The target is molybdopterin-guanine dinucleotide biosynthesis protein A, from bacteria.

Target sequence: MLQDITFVEPLNNYQLHLRFEDNLEGIIDLQKQIEFSGVFEPLKNPDYFAQVKVNPELGTIQWPNGADLDPDVLYAALEI

Starting nanobody, numbered sequentially along its chain: EVQLVESGGGLVQAGGSLRLSCVASGISFSLDSMAWYRQPPGNERDWVATIIGSMIFYADSVKGRFTVSRDNAKNTLYLQMNSLEPEDTATYYCWDWDAKIWGQGTLVTVSS

In silico complex, binder last:
Amino acid sequence: MLQDITFVEPLNNYQLHLRFEDNLEGIIDLQKQIEFSGVFEPLKNPDYFAQVKVNPELGTIQWPNGADLDPDVLYAALEI
Amino acid sequence: EVQLVESGGGLVQAGGSLRLSCVASGISFSLDSMAWYRQPPGNERDWVATIIGSMIFYADSVKGRFTVSRDNAKNTLYLQMNSLEPEDTATYYCWDWDAKIWGQGTLVTVSS
């Protein structure tokens, strides 16, 4: 794991504003990064999508059903 | 310390029903955002259902057969399981989002 996520803000259209501990910061379109199926199926509901939080013990973002994402994948998505 | 204790598991024949309970104990506890998971023998935990506020979500494999409900007065989350199949055999766990804790699990065995 290269860097922990320290900030998340859910935006419209399934976008996330993320910041990492090294201050890399940007917006990702989560629909382009993962399939909303299985444990991620509830993400199709915008109100559920908006419940995302940083879990500092995991160093990444997590949703209320316990689903989390690999911060290295999200970090790579923000690099140009 | 917040604790979650599941109960209601047991042996049931295919087509039968069971109701699982998850009782929460501890100071300042809320049942607002909770989930059910299950772990089939020798496999990883699979998500079953989630309740958050008034929203309820189900995995495709249980839709129409399982129902989540809660009774805040009793600090209890329920999972009503109908039309059980052998594939539903698993240890069932509750998960609390606010406290980030799991229960100890309750075993459900569905015989053919």

All structures and binding effects here are computed, not measured.

## Trial 1

G53R in CDR2 and A99R in CDR3 replace nanobody residues that make no steady target contact. Is it true that they would impair recognition?

True, predicted recognition is severely impaired, and no reliable complex emerges. Lost contacts cannot explain this. The starting design remains the current lead.

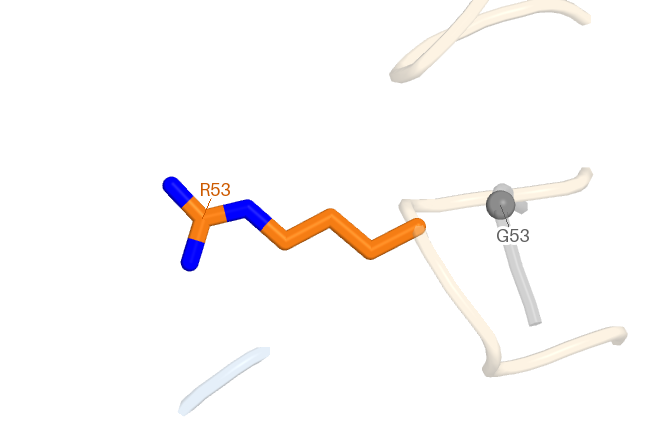
G53R, with no target residue near enough to draw; close-ups show old side chains gray, new ones orange and target residues blue. Throughout, dashed lines are the polar contacts of just the one model drawn; some don't hold up in repeat predictions, and the text doesn't count them.

## Trial 2

In CDR2, T50 rests on target N65, and F57 on target P42, N45 and Y48; in CDR3, K100 grazes target N55 and Q62. How do T50I, F57W and K100F rate: helpful, harmful or neutral?

They help predicted binding, and the variant becomes the current lead. I50 spans target Y48, P64 and N65, W57 keeps N45 and Y48, and F100 meets K53 and N55. Nanobody D98 gains a salt bridge to K53, and framework Y37 adds backbone hydrogen bonds. More nonpolar burial may help, but no mutation is isolated.

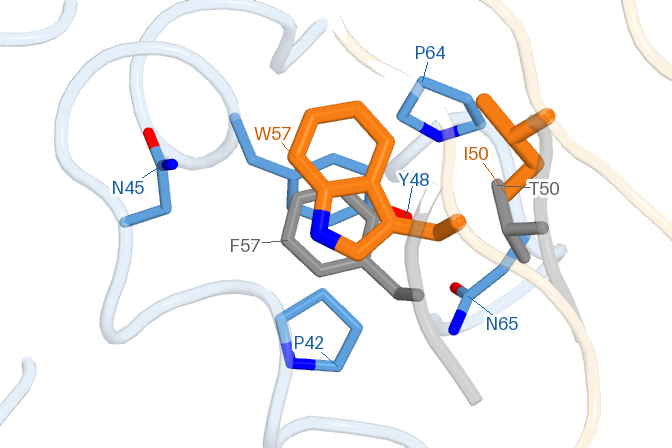
F57W and T50I with target P42, N45, Y48, P64 and N65.

## Trial 3

Nanobody I50 and W57 share target Y48. W97, in CDR3, hydrogen-bonds to the backbone of target Q51 and covers K53, Q62, W63 and P64. Would I50F, W57I and W97A help or hurt?

They hurt greatly in the prediction, leaving no dependable pose. Alanine cannot replace tryptophan's broad ring, and phenylalanine may crowd position 50.

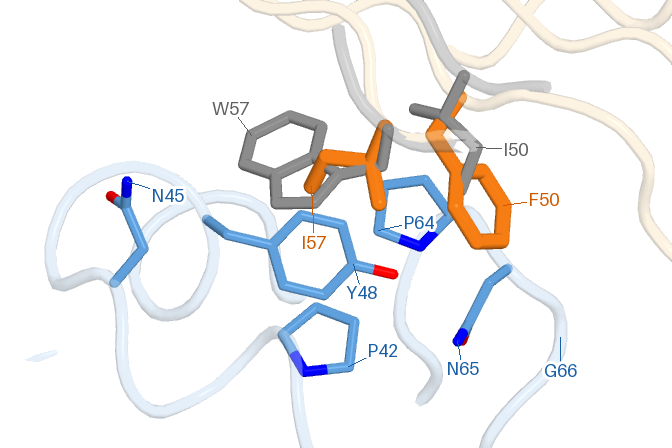
I50F and W57I, overlaid on the earlier pose, near target Y48, P64 and N65.

## Trial 4

I50T and W57F restore two starting residues, where I50 touches target Y48, P64 and N65, and W57 touches N45 and Y48. Is this variant a poorer binder than the current lead?

Yes, it is predicted to be poorer. F57 regains target P42, but T50 keeps only P64, and nanobody Y37 loses its hydrogen bond to P64. Reduced packing at position 50 is the likelier cause.

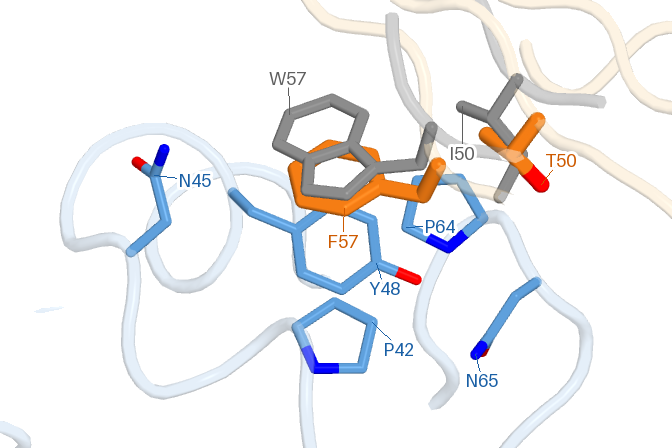
W57F and I50T with target P42, N45, Y48, P64 and N65.

## Trial 5

Nanobody I50, I52 and W97 all touch target P64, and the last two also meet Q51. Suppose I50A, I52L and W97L were present: would binding weaken?

Yes, predicted binding is far poorer, with no trustworthy placement. Shrinking two side chains and reshaping a third probably undoes the fit around the proline.

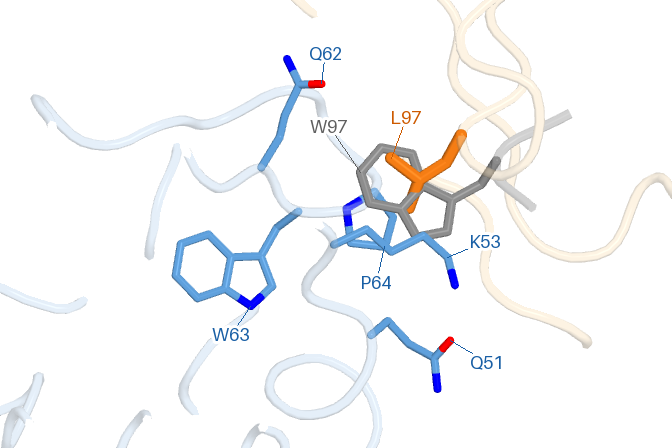
W97L with target Q51, K53, Q62, W63 and P64.

## Trial 6

Nanobody I50 sits against target P64, while W97, D98 and F100 all engage target K53. Are I50V, W97D, D98V and F100V enhancing, neutral or detrimental for affinity?

They are strongly detrimental in the model, which cannot settle on a complex. Losing two aromatic rings and a salt bridge plausibly strips CDR3 of its hold.

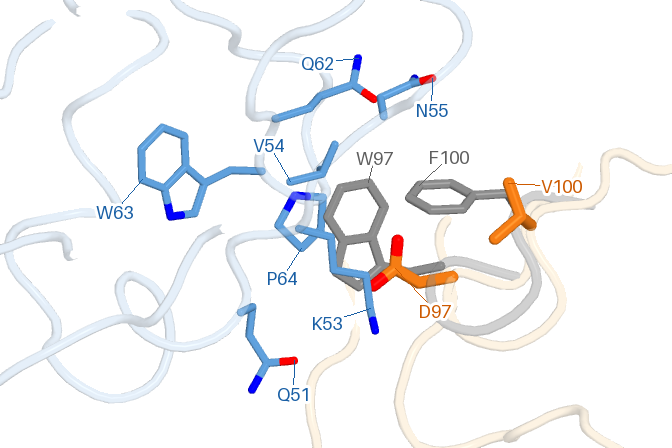
W97D and F100V, overlaid on the earlier pose, near target K53, Q62, W63 and P64.

## Trial 7

Nanobody M55 brushes target N45 and D47, and D98 pairs with target K53. M55S and D98G would impair recognition: true?

Not true; predicted recognition stays about steady, and the current lead stands. S55 only grazes N45, and G98 only grazes K53. Nanobody S33 gains a hydrogen bond to target Q51, while Y37 loses target N65. The salt bridge appears dispensable, perhaps offset by other contacts.

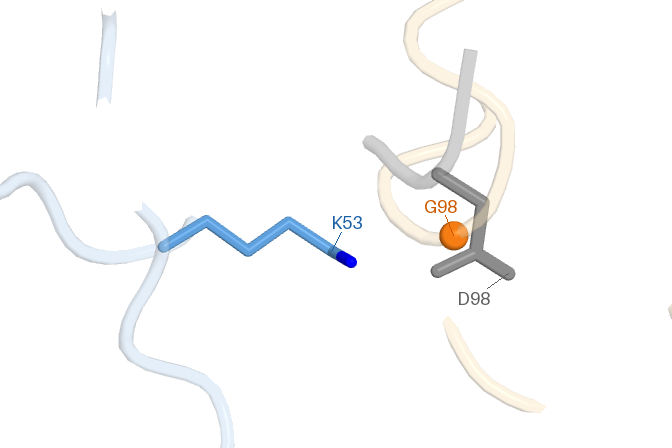
D98G with target K53.

## Trial 8

Nanobody M55 lies lightly against target N45 and D47, and W57 packs against N45 and Y48. Do M55S with W57F rate as helpful, harmful or neutral?

Neutral, by prediction, so neither is kept. S55 skims N45, F57 adds target P42, and nanobody S33 bonds to target Q51. Either ring seems to suit position 57, which points to I50T as the problem in trial 4.

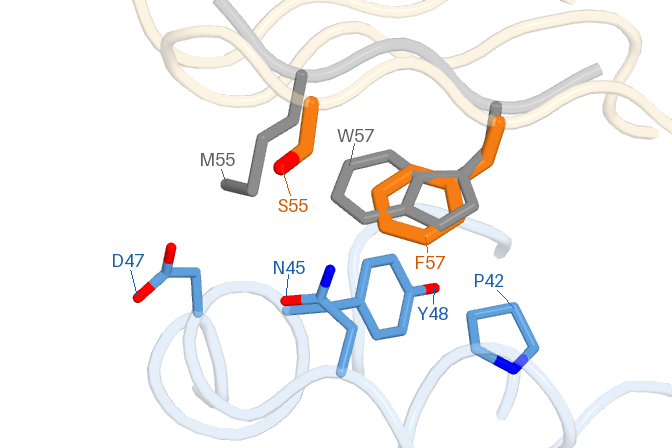
W57F and M55S with target P42, N45, D47 and Y48.

## Trial 9

Nanobody I50 nestles against target Y48, P64 and N65, and D98 bridges to target K53. Would I50E and D98L help or hurt the interaction?

They are predicted to hurt badly, and no credible pose remains. Since the salt bridge was expendable in trial 7, the main suspect is glutamate's charge against the tyrosine and proline rings.

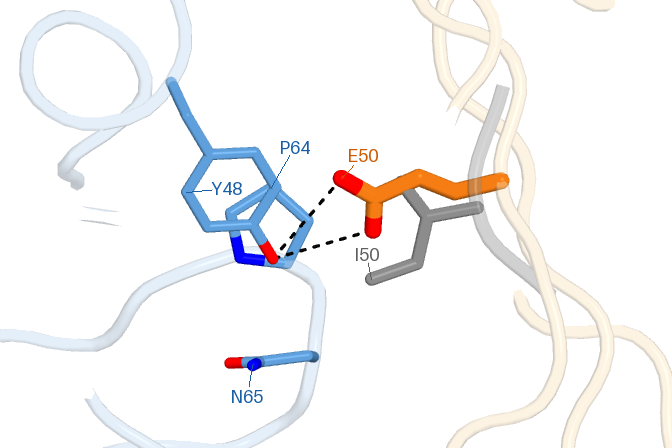
I50E with target Y48, P64 and N65.

## Trial 10

Nanobody I52 and W97 flank target Q51 and P64, and F100 leans on target K53 and N55. Is the I52L, W97L, F100M variant a poorer binder than the current lead?

Yes, far poorer in the prediction, without a reliable docking. Leucine and methionine stay nonpolar but lack flat rings, so shape may matter as much as hydrophobicity.

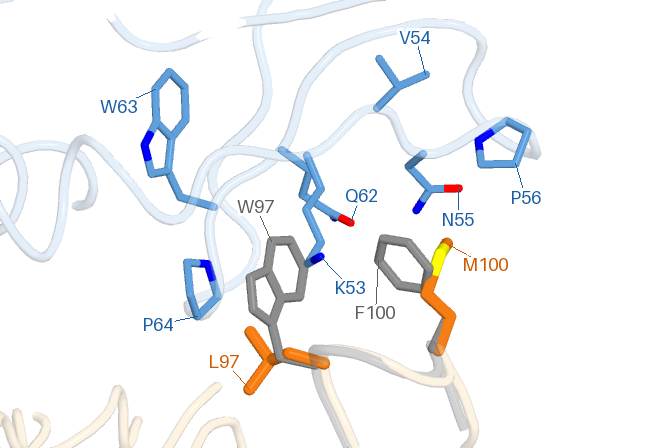
W97L and F100M, overlaid on the earlier pose, near target K53, N55, Q62 and P64.

## Trial 11

Nanobody I52 and W97 contact target P64, W57 contacts Y48, and D98 contacts K53. Suppose I52D, W57V, W97M and D98E were present: would this be a poorer binder?

Yes, a much poorer one is predicted, and its placement is uncertain. Two rings vanish and a charge enters a packing position; any of these could be responsible.

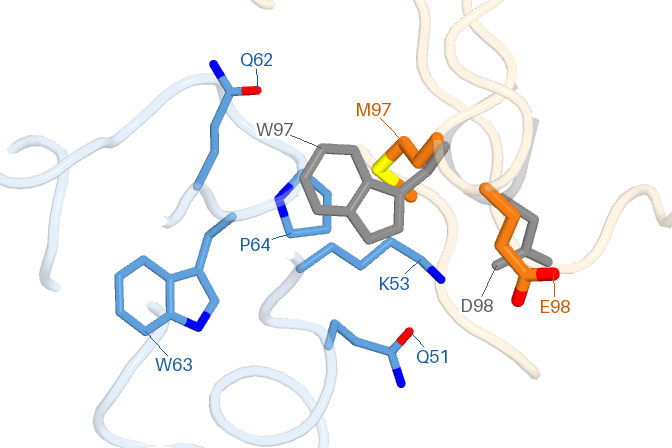
W97M and D98E, overlaid on the earlier pose, near target Q51, K53, W63 and P64.

## Trial 12

Nanobody I50 and I52 share target P64, while D98 pairs with target K53. How are I50G, I52V and D98E classified: enhancing, neutral or detrimental?

Severely detrimental to computed affinity, with no convincing complex. The latter two mutations are conservative, so the gap left by glycine is the likeliest cause.

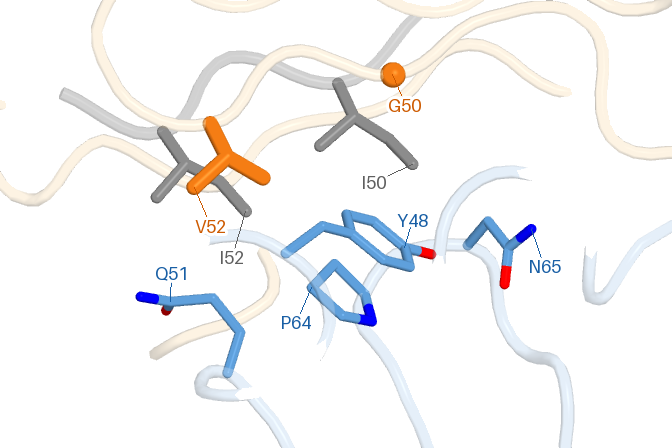
I52V and I50G with target Y48, Q51, P64 and N65.

## Trial 13

Nanobody G53 and A99 lack steady contacts, M55 grazes target N45 and D47, and W57 meets N45 and Y48. Is it true that G53R, M55S, W57F and A99R would impair recognition?

Not true; predicted recognition improves, making this the current lead. F57 adds target P42, S55 stays peripheral, and nanobody S33 bonds to target Q51, though D98 loses its salt bridge. Neither arginine makes steady contact. The contacts do not explain why pairs that were harmful in trial 1 and neutral in trial 8 help together.

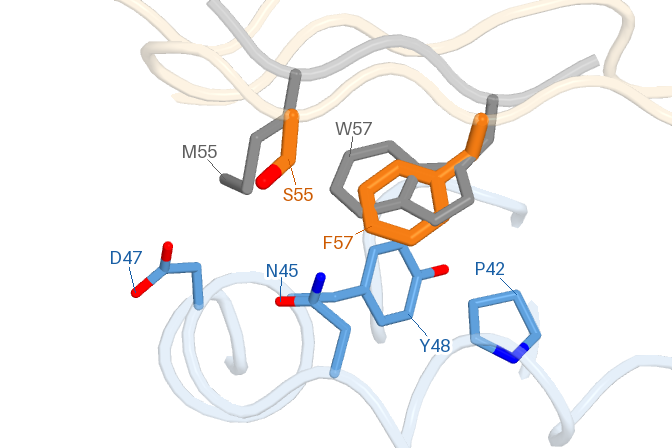
W57F and M55S with target P42, N45, D47 and Y48.

## Trial 14

Nanobody I50 now touches target P64 and N65, while S54 in CDR2 has no steady partner. Are I50T and S54D helpful, harmful or neutral?

Very harmful to predicted binding. T50 hydrogen-bonds to the P64 backbone but loses N65, and nanobody Y37 loses its packing there too. As in trial 4, threonine seems a poor substitute for isoleucine, although D54, which makes no steady contact, may share the blame.

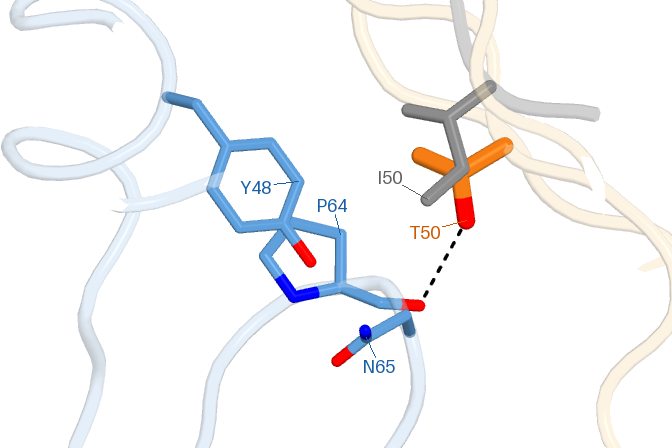
I50T with target Y48, P64 and N65.

## Trial 15

S33 in CDR1 hydrogen-bonds to target Q51, and nanobody I52 packs against target Y48 and Q51. Would S33T and I52V help or hurt?

They help in the prediction, and both enter the current lead. T33 keeps the hydrogen bond and adds packing on target P64, probably through its extra methyl group. The smaller V52 keeps both partners and adds D47. Their separate contributions are unknown.

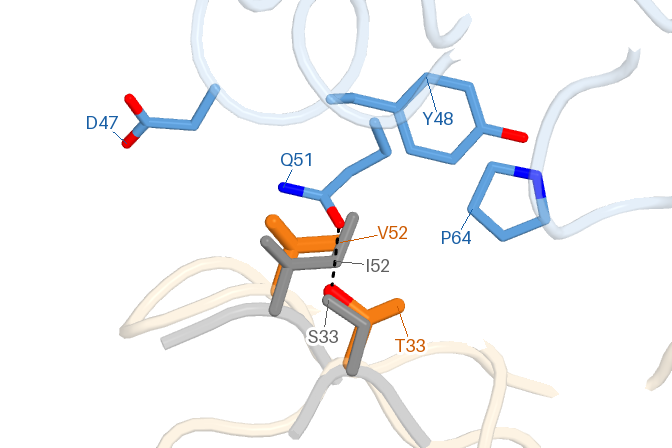
I52V and S33T with target D47, Y48, Q51 and P64.

## Trial 16

Neither F29 in CDR1 nor I56 in CDR2 steadily touches the target. Is the F29I, I56L variant a poorer binder than the current lead?

No, it is predicted to be better, and becomes the current lead. Neither new residue makes steady contact, so any benefit is presumably indirect, perhaps through loop shape.

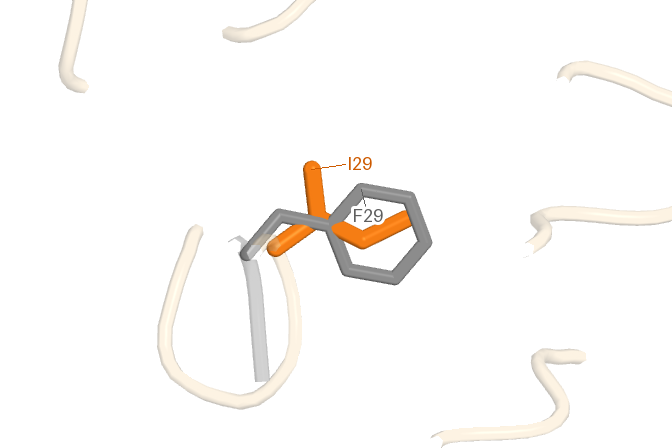
F29I, with no target residue near enough to draw.

## Trial 17

Nanobody R53 now forms a salt bridge with target D47. W95 grazes target P64, D98 grazes Q51 and K53, and F100 rests on K53. Suppose R53P, W95T, D98N and F100Y were present: would binding suffer?

Yes, a poorer binder is predicted. P53 and T95 make no steady contact, and nanobody V52 loses target Y48 and Q51. Y100 retains target K53, and N98 bonds to it through its backbone. Proline removes the salt bridge and may distort CDR2, though the cause is not isolated.

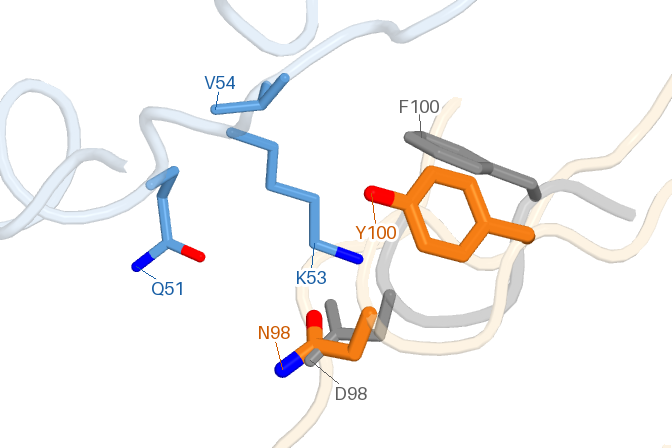
F100Y and D98N with target Q51, K53 and V54.

## Trial 18

Nanobody F57 covers target P42, N45 and Y48, W97 covers Q62 through P64, and both W97 and F100 meet target K53. Are F57M, W97M and F100V enhancing, neutral or detrimental?

Heavily detrimental to modelled affinity, with no dependable pose. Removing three rings probably sacrifices too much packing surface.

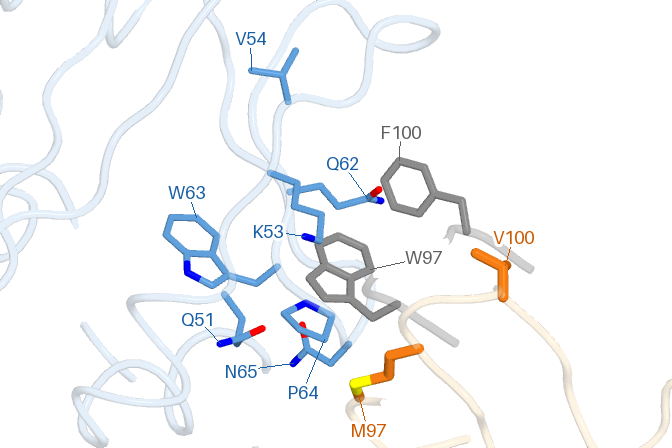
W97M and F100V, overlaid on the earlier pose, near target K53, Q62, W63 and P64.

## What does this target want?

The best design comes from trial 16, with a confidently modelled interface and far better predicted binding than the start.

Final sequence: EVQLVESGGGLVQAGGSLRLSCVASGISISLDTMAWYRQPPGNERDWVAIIVRSSLFYADSVKGRFTVSRDNAKNTLYLQMNSLEPEDTATYYCWDWDRFIWGQGTLVTVSS

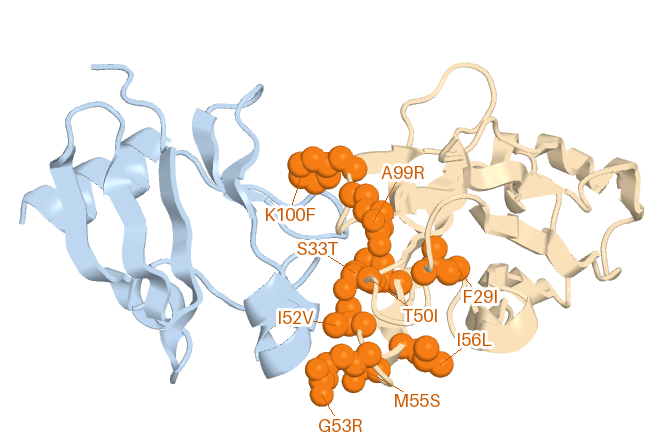
The final complex, target pale blue and nanobody pale orange, with side chains changed from the start as orange spheres.

The predictions favor a nanobody that surrounds target P64 and N65. Nanobody I50 supplies branched, nonpolar packing, Y37 hydrogen-bonds to the backbone of target residues 64 to 66, and W47 meets N65. Nanobody W97 lays a broad ring across target K53, Q62, W63 and P64, with F100 also against K53.

Around target Y48, they favor an aromatic residue at nanobody position 57 and a compact, nonpolar V52. Nanobody T33, R53 and S55 add polar links to target Q51, D47 and N45, respectively, while a salt bridge from position 98 looks optional.

They disfavor smaller, polar, charged or aromatic replacements for I50, and loss of the rings at 57, 97 and 100. Every variant lacking W97 loses its predicted pose, though each also carries other mutations.